Researcher: A tyrosine on a loop stands out at this site, beside helices bearing both hydrophobic and charged side chains. The target is a putative toxin-antitoxin system toxin component of the PIN family, from Sphaerochaeta.

Its sequence is: MRRLFVVIDTNVLVSAMIKYDSNPGQVIEFAFKGEFIPVLNEQIVSEYKEVLARPKFKLTEELISFIIDGIVDKAVMIEAEEIKIDMPDPKDVVFYAVTMEAKKLTDTYLVTGNLKHFPSRSFIVTPKQLLEVLSLRR

The starting 80-residue minibinder is: SREKRIALAREFLEFLKEAYGDEFSLEGSDEEMSDEEIDFWLEKIEELYEELKKDKSKKARYIANMLTVFRLLFIWLKSQ

In silico complex, binder last:
């Protein structure tokens, strides 16, 4: 059984930290369990650290490192060349670029809480949709 | 490291003990945590969450958010 590669948009991590019993939360739990293989690069990891450091979360550096390490421990690191594409938020380009590079290797999804920020593609999904994909492959 | 994660879990359980009492008291070794102990704490976290979601206070929301991290910690320990 091949496991999916999944690029996790930062807003999914943020949403997971806000609500314990949520679809974004379950996506992050599945990453920790190794139910899919997260795909990262250094820029994405840096963005995760930045958002987790927001004062409203009241997370120590130790807890932030724990969360990041939990995802990284199960992940593959893939660097993608910068692509020129118009996106509503330029910060989202890295998630799309890493997704496109990862797709050269195997089935890859990008999971996001905001589909409107990305091109319409069958492999760009919400947390709920990703969980449905994972359940059908079991 | 696994030792650091067990120490972190112990810190979380002490935090919960101070807030919610002795049902969160650790017994046993600081150096290891069996799957049975992990499952016990996962169940306790679920029970606490069910109580917390009835409470709309800022304190309850903060603690519920910390339970997210706490659950991830025990999930990590069990997946090793």
């Amino acid at each position: 059984m091949r496991r999916l590669f999944v690029v996790i948009d930062t807003n999914v991590l943020v949403s997971a930290m806000i609500k314990y019993d949520s679809n974004p939360g379950q996506v992050i739990e599945f990453a920790f369990k190794g139910e899919f293989i997260p795909v990262l690069n250094e820029q994405i990891v840096s963005e995760y650290k930045e958002v987790l450091a927001r004062p409203k979360f009241k997370l120590t550096e130790e807890l932030i490192s724990f969360i990041i390490d939990g995802i990284v421990d199960k992940a593959v690191m893939i660097e993608a060349e910068e692509i020129k594409i118009d996106m509503p938020d330029p910060k989202d380009v890295v998630f799309y670029a890493v997704t496109m590079e990862a797709k050269k290797l195997t089935d890859t999804y990008l999971v996001t809480g905001n589909l409107k920020h990305f091109p319409s593609r069958s492999f760009i999904v919400t947390p709920k949709q990703l969980l449905e994909v994972l359940s059908l492959r079991r | 490291s696994r030792e650091k994660r067990i120490a972190l879990a112990r810190e979380f359980l002490e935090f919960l003990k101070e807030a919610y009492g002795d049902e969160f008291s650790l017994e046993g070794s600081d150096e290891e945590m069996s799957d049975e102990e992990i499952d016990f704490w996962l169940e306790k976290i679920e029970e606490l969450y069910e109580e917390l979601k009835k409470d709309k206070s800022k304190k309850a929301r903060y603690i519920a958010n910390m339970l997210t991290v706490f659950r991830l910690l025990f999930i990590w320990l069990k997946s090793q």

Modeller: Every structure and binding effect here is computed, and none is measured. Each round makes replacements in the baseline, the best binder so far, and they carry forward only if they improve on it.

Researcher: What does p.Phe12Lys/p.Arg71Tyr do? Phe12, in binder helix 1, rests on target Leu63. Arg71, in helix 3, lies against target Tyr20, hydrogen-bonds to its backbone and forms a salt bridge with Glu29.

Modeller: Computed binding goes down sharply, and no reliable pose emerges. Putting a charge beside a leucine and removing a salt bridge could both hurt, but their effects cannot be separated here.

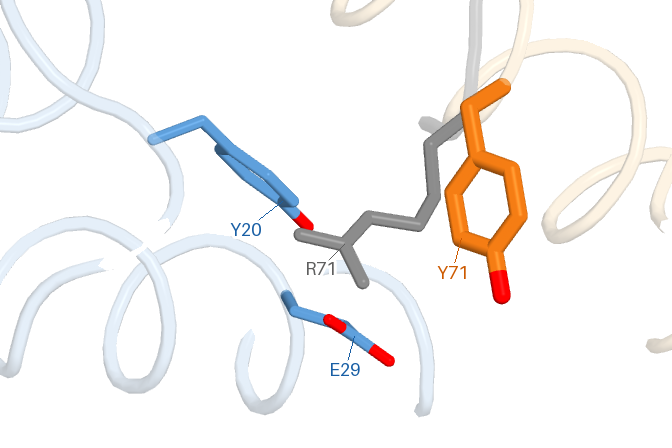
The p.Arg71Tyr replacement near target Tyr20 and Glu29, with the old side chain gray, the new one orange and target residues blue. These views use one predicted model apiece and draw its polar contacts as dashes; the description keeps to bonds found in a majority of the models.

Researcher: And p.Leu67Phe/p.Arg71His? Leu67, also in helix 3, shares target Tyr20 with Arg71.

Modeller: The modelled interaction gets weaker. Both new rings touch Tyr20, and His71 hydrogen-bonds to it, but the bridge to target Glu29 disappears. Histidine, shorter and mostly uncharged, is probably a poor substitute, though Phe67 may contribute.

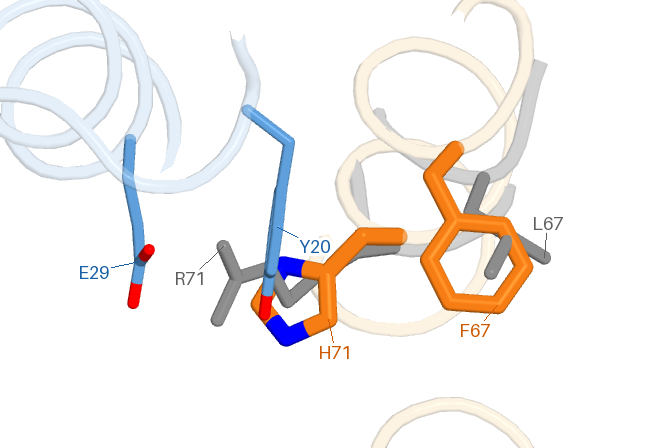
The p.Leu67Phe/p.Arg71His replacements with target Tyr20 and Glu29.

Researcher: Tyr62 in helix 3 leans on target Lys58. How does p.Tyr62Thr fare?

Modeller: Computed binding stays about level. Threonine only grazes Lys58, so the ring's contact with that flexible loop side chain seems to be worth little.

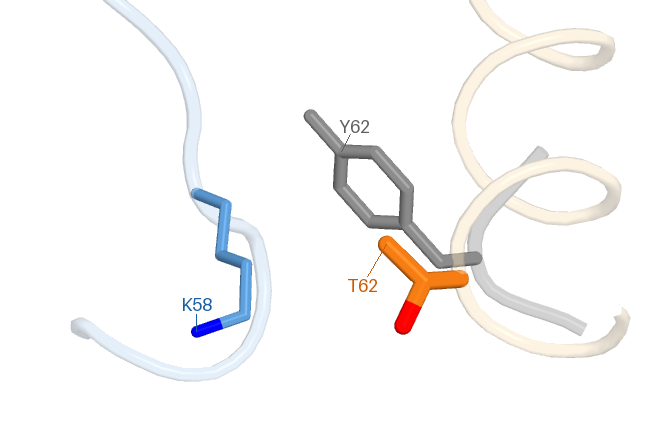
The p.Tyr62Thr replacement beside target Lys58.

Researcher: What about p.Glu46Trp/p.Leu72Asn? Glu46, in helix 2, touches and hydrogen-bonds to target Tyr20. Leu72, in helix 3, sits among target Ile28, Glu29, Phe32 and Phe66.

Modeller: The pair is predicted to diminish binding greatly, and the binder has no dependable placement. Polar asparagine may suit that largely hydrophobic patch badly, and bulky tryptophan may crowd Tyr20.

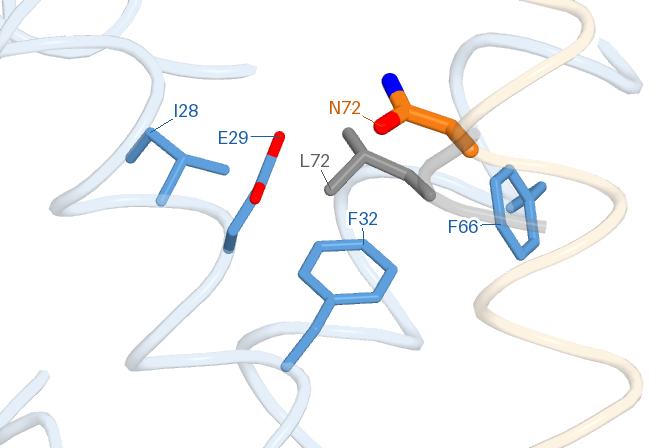
The p.Leu72Asn replacement, overlaid on the baseline's pose, with target Ile28, Glu29, Phe32 and Phe66.

Researcher: Glu11 in helix 1 lies near target Glu62, another negative charge. What happens with p.Glu11Asp?

Modeller: The modelled interaction is essentially unchanged. The shorter aspartate has no lasting target contact, which suggests that the repulsion costs little in the first place.

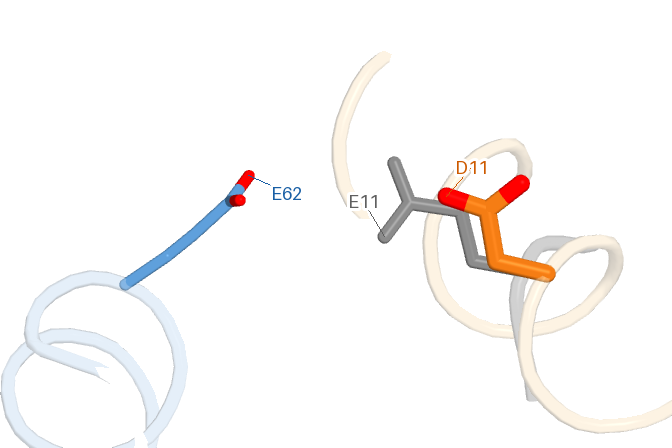
The p.Glu11Asp replacement near target Glu62.

Researcher: How about p.Leu72Tyr/p.Ile75Leu? Leu72 occupies the patch around target Phe32, and Ile75, a turn further along, rests on target Glu29 and Lys33.

Modeller: Computed binding holds roughly steady, so neither is kept. Tyr72 leaves target Phe66 but reaches Met17 and Tyr20 and hydrogen-bonds to the Ala16 backbone, while Leu75 keeps the isoleucine's partners. The patch apparently has room for a ring, with gains perhaps offsetting losses.

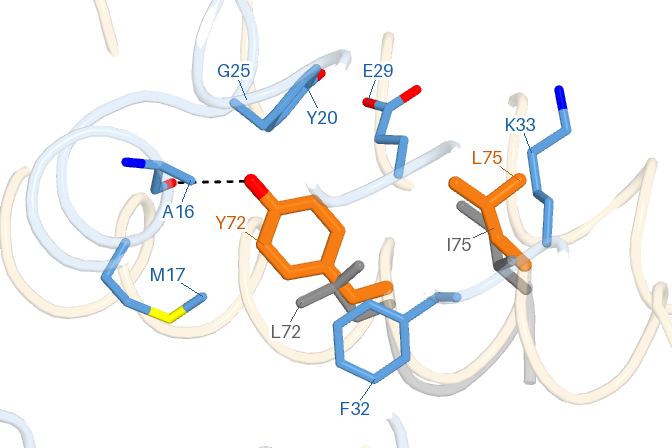
The p.Leu72Tyr/p.Ile75Leu replacements with target Ala16, Met17, Tyr20, Glu29, Phe32 and Lys33.

Researcher: Take p.Leu8Lys/p.Tyr49Trp. Leu8 in helix 1 touches target Leu63, and Tyr49 in helix 2 touches target Tyr20 and Asp21.

Modeller: There is little change in the modelled interaction. Lys8 lies on target Phe66 and pairs with Glu62, while Trp49 retains only Tyr20. Binder Arg5 loses its salt bridge to target Asp69, so one ion pair may simply be traded for another.

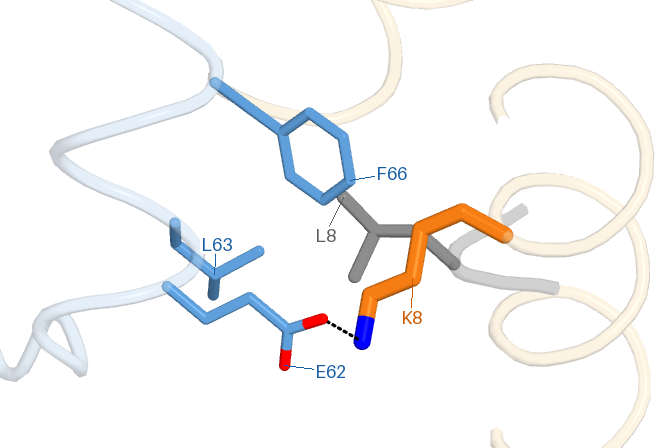
The p.Leu8Lys replacement with target Glu62, Leu63 and Phe66.

Researcher: What of p.Phe12Trp/p.Leu67Val, whose original residues meet target Leu63 and Tyr20 respectively?

Modeller: Computed binding goes down. Trp12 still reaches Leu63, but Val67 hardly meets Tyr20, and binder Ile45 loses it too. Thinner packing around that ring is a possible cause, though the larger tryptophan could also matter.

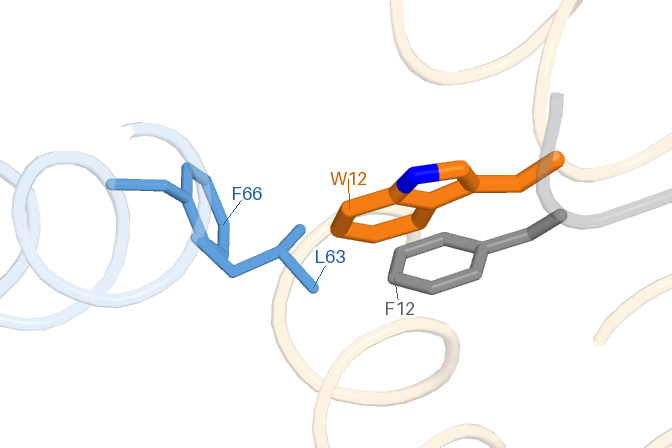
The p.Phe12Trp replacement with target Leu63 and Phe66.

Researcher: And p.Ile75Gln/p.Ser79Asp? Ile75 covers target Glu29 and Lys33, while Ser79, at the end of helix 3, only brushes target Phe32 and Lys74.

Modeller: These replacements are predicted to diminish binding. Gln75 scarcely reaches its partners, Asp79 finds no stable one, and binder Trp76 comes off target Phe32. More polar side chains probably loosen this end of the helix.

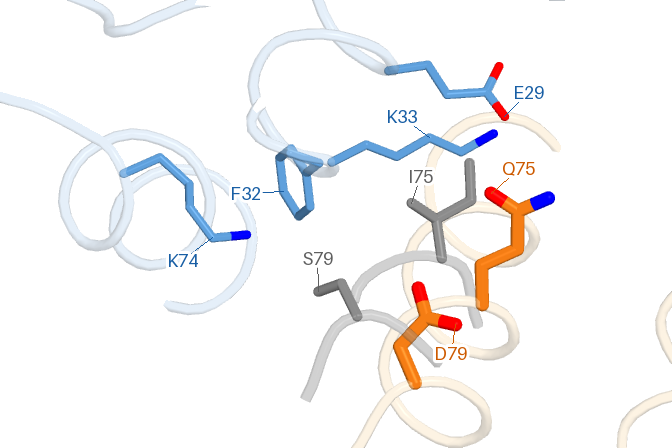
The p.Ile75Gln/p.Ser79Asp replacements with target Glu29, Phe32, Lys33 and Lys74.

Researcher: What does p.Leu72Val do alone, where leucine spans target Ile28, Glu29, Phe32 and Phe66?

Modeller: It makes the modelled interaction weaker. Valine keeps the phenylalanines but loses Ile28 and Glu29. Being hydrophobic seems insufficient here without the length to reach across the patch.

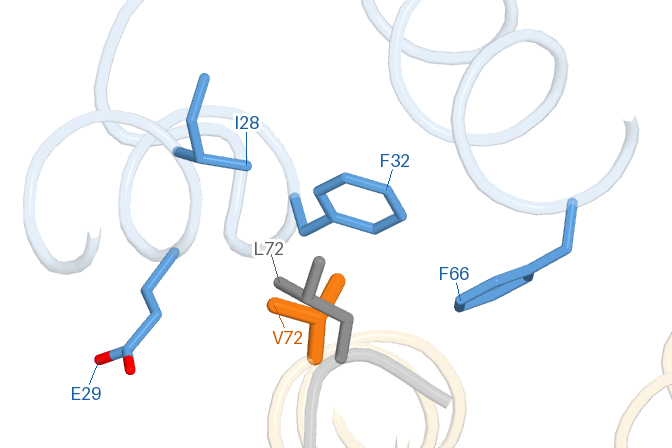
The p.Leu72Val replacement with target Ile28, Glu29, Phe32 and Phe66.

Researcher: And p.Arg71Tyr by itself, replacing the link to target Tyr20 and Glu29?

Modeller: Computed binding goes down. Tyr71 lies against Tyr20 without the salt bridge or backbone hydrogen bond, so ring packing apparently cannot replace those polar contacts. The larger drop in the first round suggests that Lys12 adds a penalty there.

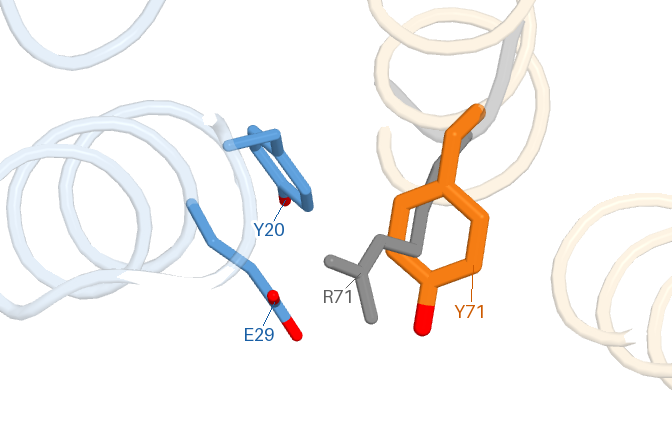
The p.Arg71Tyr replacement beside target Tyr20 and Glu29.

Researcher: Consider p.Arg5Ala/p.Leu72Met. Arg5 in helix 1 lies on target Phe66 and pairs with Asp69, and Leu72 also touches Phe66 from its patch.

Modeller: The modelled interaction gets weaker. Ala5 makes no persistent contact, and Met72 holds only target Ile28 and Phe32. Both positions let go of Phe66, which may explain the drop, but neither can be singled out.

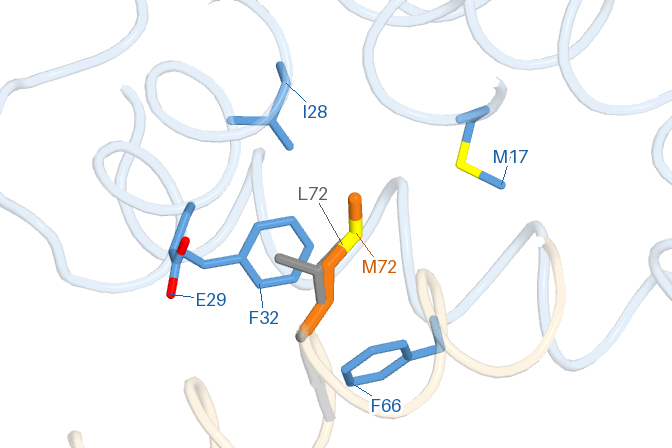
The p.Leu72Met replacement with target Ile28, Glu29, Phe32 and Phe66.

Researcher: Asn65 in helix 3 just skims target Met17 and Ile18. What comes of p.Asn65Ile?

Modeller: Computed binding goes up sharply, and this becomes the baseline. Ile65 settles against target Phe57, probably burying hydrophobic surface that polar asparagine leaves unused. Other contacts shift too: binder Met66 meets target Leu63, binder Lys53 pairs with target Asp21, and binder Arg5 loses target Asp69.

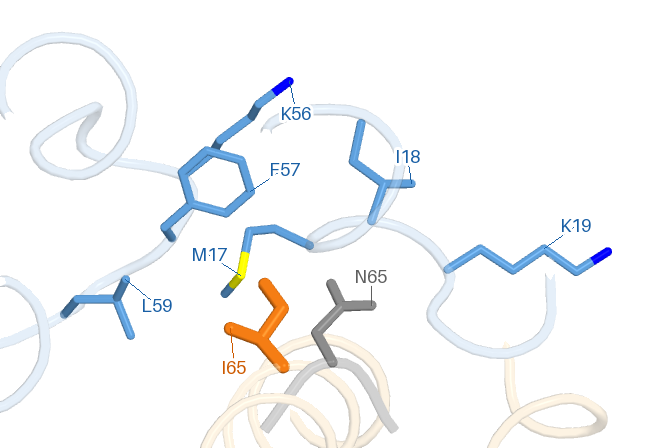
The p.Asn65Ile replacement with target Met17, Ile18, Phe57 and Leu59.

Researcher: What about p.Arg71Asn/p.Ile75Leu? Arg71 still touches target Tyr20 and pairs with Glu29, and Ile75 now contacts target Glu29, Phe32 and Lys33.

Modeller: The modelled interaction gets much weaker. Asn71 hydrogen-bonds to Tyr20 and Glu29 but cannot form a salt bridge, and Leu75 misses Phe32. Since Leu75 appears in an earlier neutral pair, the lost arginine is the likelier cause.

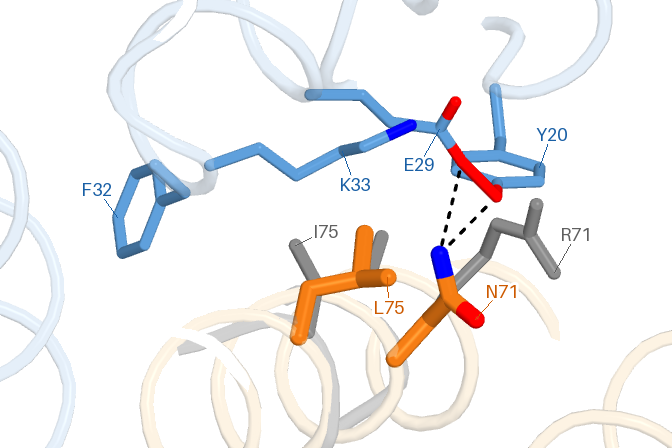
The p.Arg71Asn/p.Ile75Leu replacements with target Tyr20, Glu29, Phe32 and Lys33.

Researcher: And p.Arg71Glu/p.Leu72Ala? Both original residues touch target Glu29, with Arg71 also on Tyr20 and Leu72 on Ile28 and Phe32.

Modeller: Together they are predicted to diminish binding severely, with no trustworthy pose to inspect. Glutamate would presumably repel Glu29, while alanine would leave the hydrophobic patch unfilled.

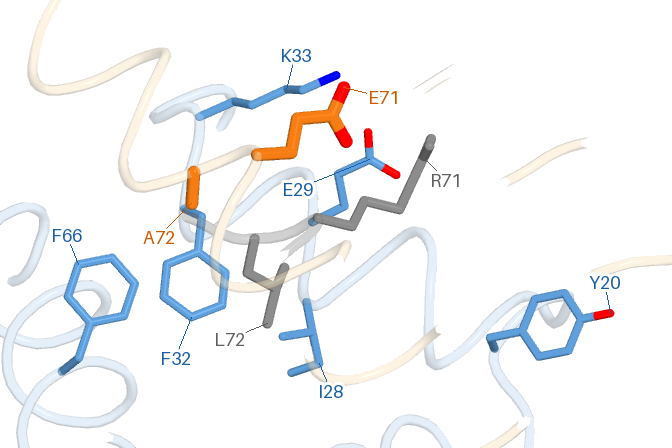
The p.Arg71Glu/p.Leu72Ala replacements with target Tyr20, Ile28, Glu29 and Phe32.

Researcher: How does p.Arg5Tyr/p.Met66Gln turn out? Arg5 now lacks a regular target partner, and Met66 in helix 3 rests on target Leu63.

Modeller: The modelled interaction gets stronger, and both enter the baseline. Tyr5 lies on target Phe66 and hydrogen-bonds to Asp69, while Gln66 only grazes target Lys58 and Leu63. A ring with a hydroxyl plausibly suits neighbouring aromatic and acidic residues, though the gain belongs to the pair.

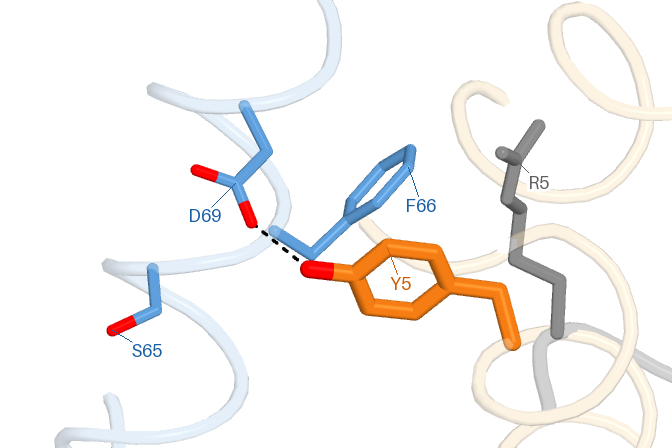
The p.Arg5Tyr replacement with target Ser65, Phe66 and Asp69.

Researcher: What happens with p.Val69Ile/p.Arg71Lys? Val69 in helix 3 touches target Leu63 and Ile67, and Arg71 keeps target Tyr20 and Glu29.

Modeller: Computed binding goes down. Yet Ile69 adds target Leu59 and Phe66, and Lys71 preserves the arginine's contacts, salt bridge included. Binder Thr68 does lose target Met17, but the contacts offer no clear explanation.

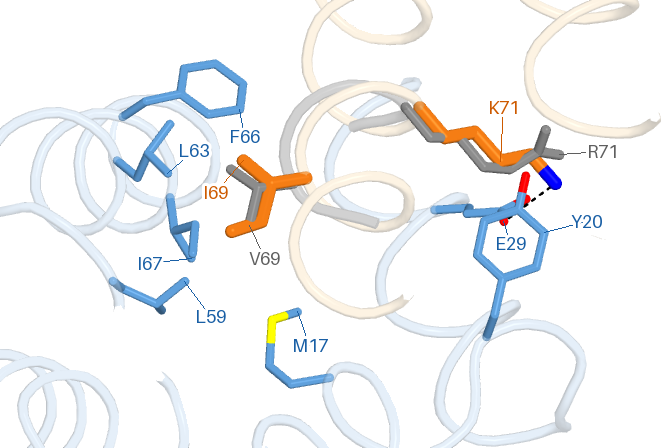
The p.Val69Ile/p.Arg71Lys replacements with target Tyr20, Glu29, Leu59, Leu63, Phe66 and Ile67.

Researcher: Leu72 currently meets target Ile28, Glu29 and Phe32. What does p.Leu72Arg do?

Modeller: It is predicted to diminish binding. Arg72 pairs with Glu29 and touches Phe32 and target Phe66, but gives up Ile28, and binder Tyr5 loses its hydrogen bond. The salt bridge probably cannot repay the cost of placing a charge in a hydrophobic patch.

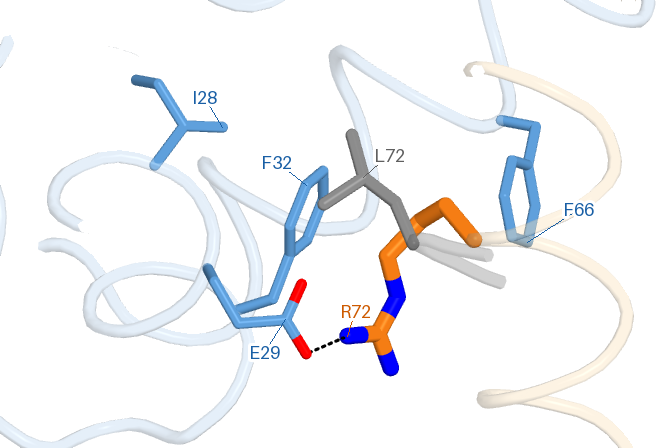
The p.Leu72Arg replacement with target Ile28, Glu29, Phe32 and Phe66.

Researcher: And p.Ser1Met/p.Leu42Ile? Neither Ser1, at the binder's N-terminus, nor Leu42, in helix 2, keeps up any contact with the target.

Modeller: The pair is predicted to boost binding and joins the baseline. Met1 lies along target Asp69 and Asp73, while Ile42 stays clear of the interface. The longer methionine may extend the contact surface, but an indirect effect of Ile42 remains possible.

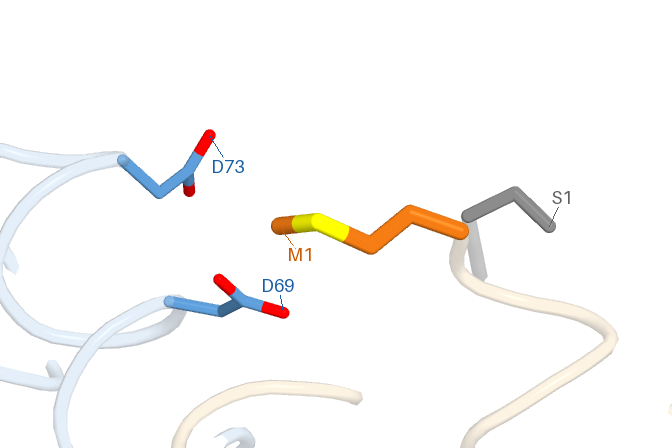
The p.Ser1Met replacement with target Asp69 and Asp73.

Researcher: Which design is best overall?

Modeller: The one carrying p.Ser1Met/p.Arg5Tyr/p.Leu42Ile/p.Asn65Ile/p.Met66Gln. Its modelled interaction is much stronger than the starting design's, and its interface is predicted with confidence.

Its sequence is: MREKYIALAREFLEFLKEAYGDEFSLEGSDEEMSDEEIDFWIEKIEELYEELKKDKSKKARYIAIQLTVFRLLFIWLKSQ

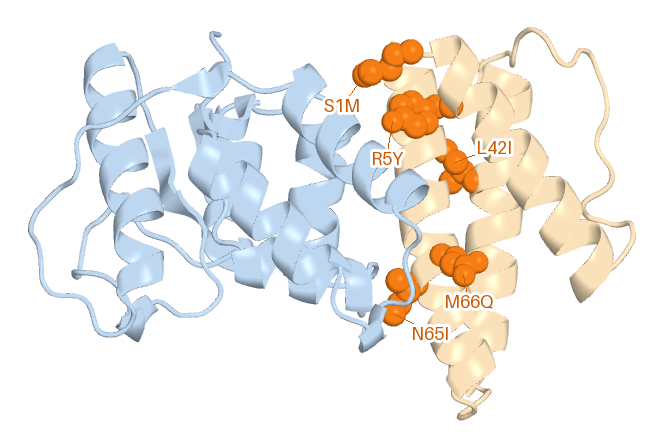
The whole final complex, with the target pale blue, the binder pale orange and side chains that differ from the start as orange spheres.

Researcher: So what does this target want from a binder?

Modeller: The predictions favor an interface built on binder helix 3. The clearest gain comes from hydrophobic isoleucine at 65, which ends up against target Phe57 and Leu59. Position 71 does best with arginine, lying on target Tyr20 and pairing with Glu29. Position 72 suits leucine against target Ile28 and Phe32, with tyrosine apparently tolerated, and 75 seems to prefer a branched hydrophobic side chain. Val69, Leu73 and Trp76 add packing on target Leu63, Phe66 and Phe32, though their individual worth is untested.

At the edge, the predictions favor Tyr5 and Met1 near target Asp69, each supported only as part of a pair. Binder positions 11 and 62 look permissive. They argue against losing the arginine at 71, shortening or charging 72, and making 75 and 79 more polar together. Added contacts or a new salt bridge do not by themselves ensure stronger computed binding.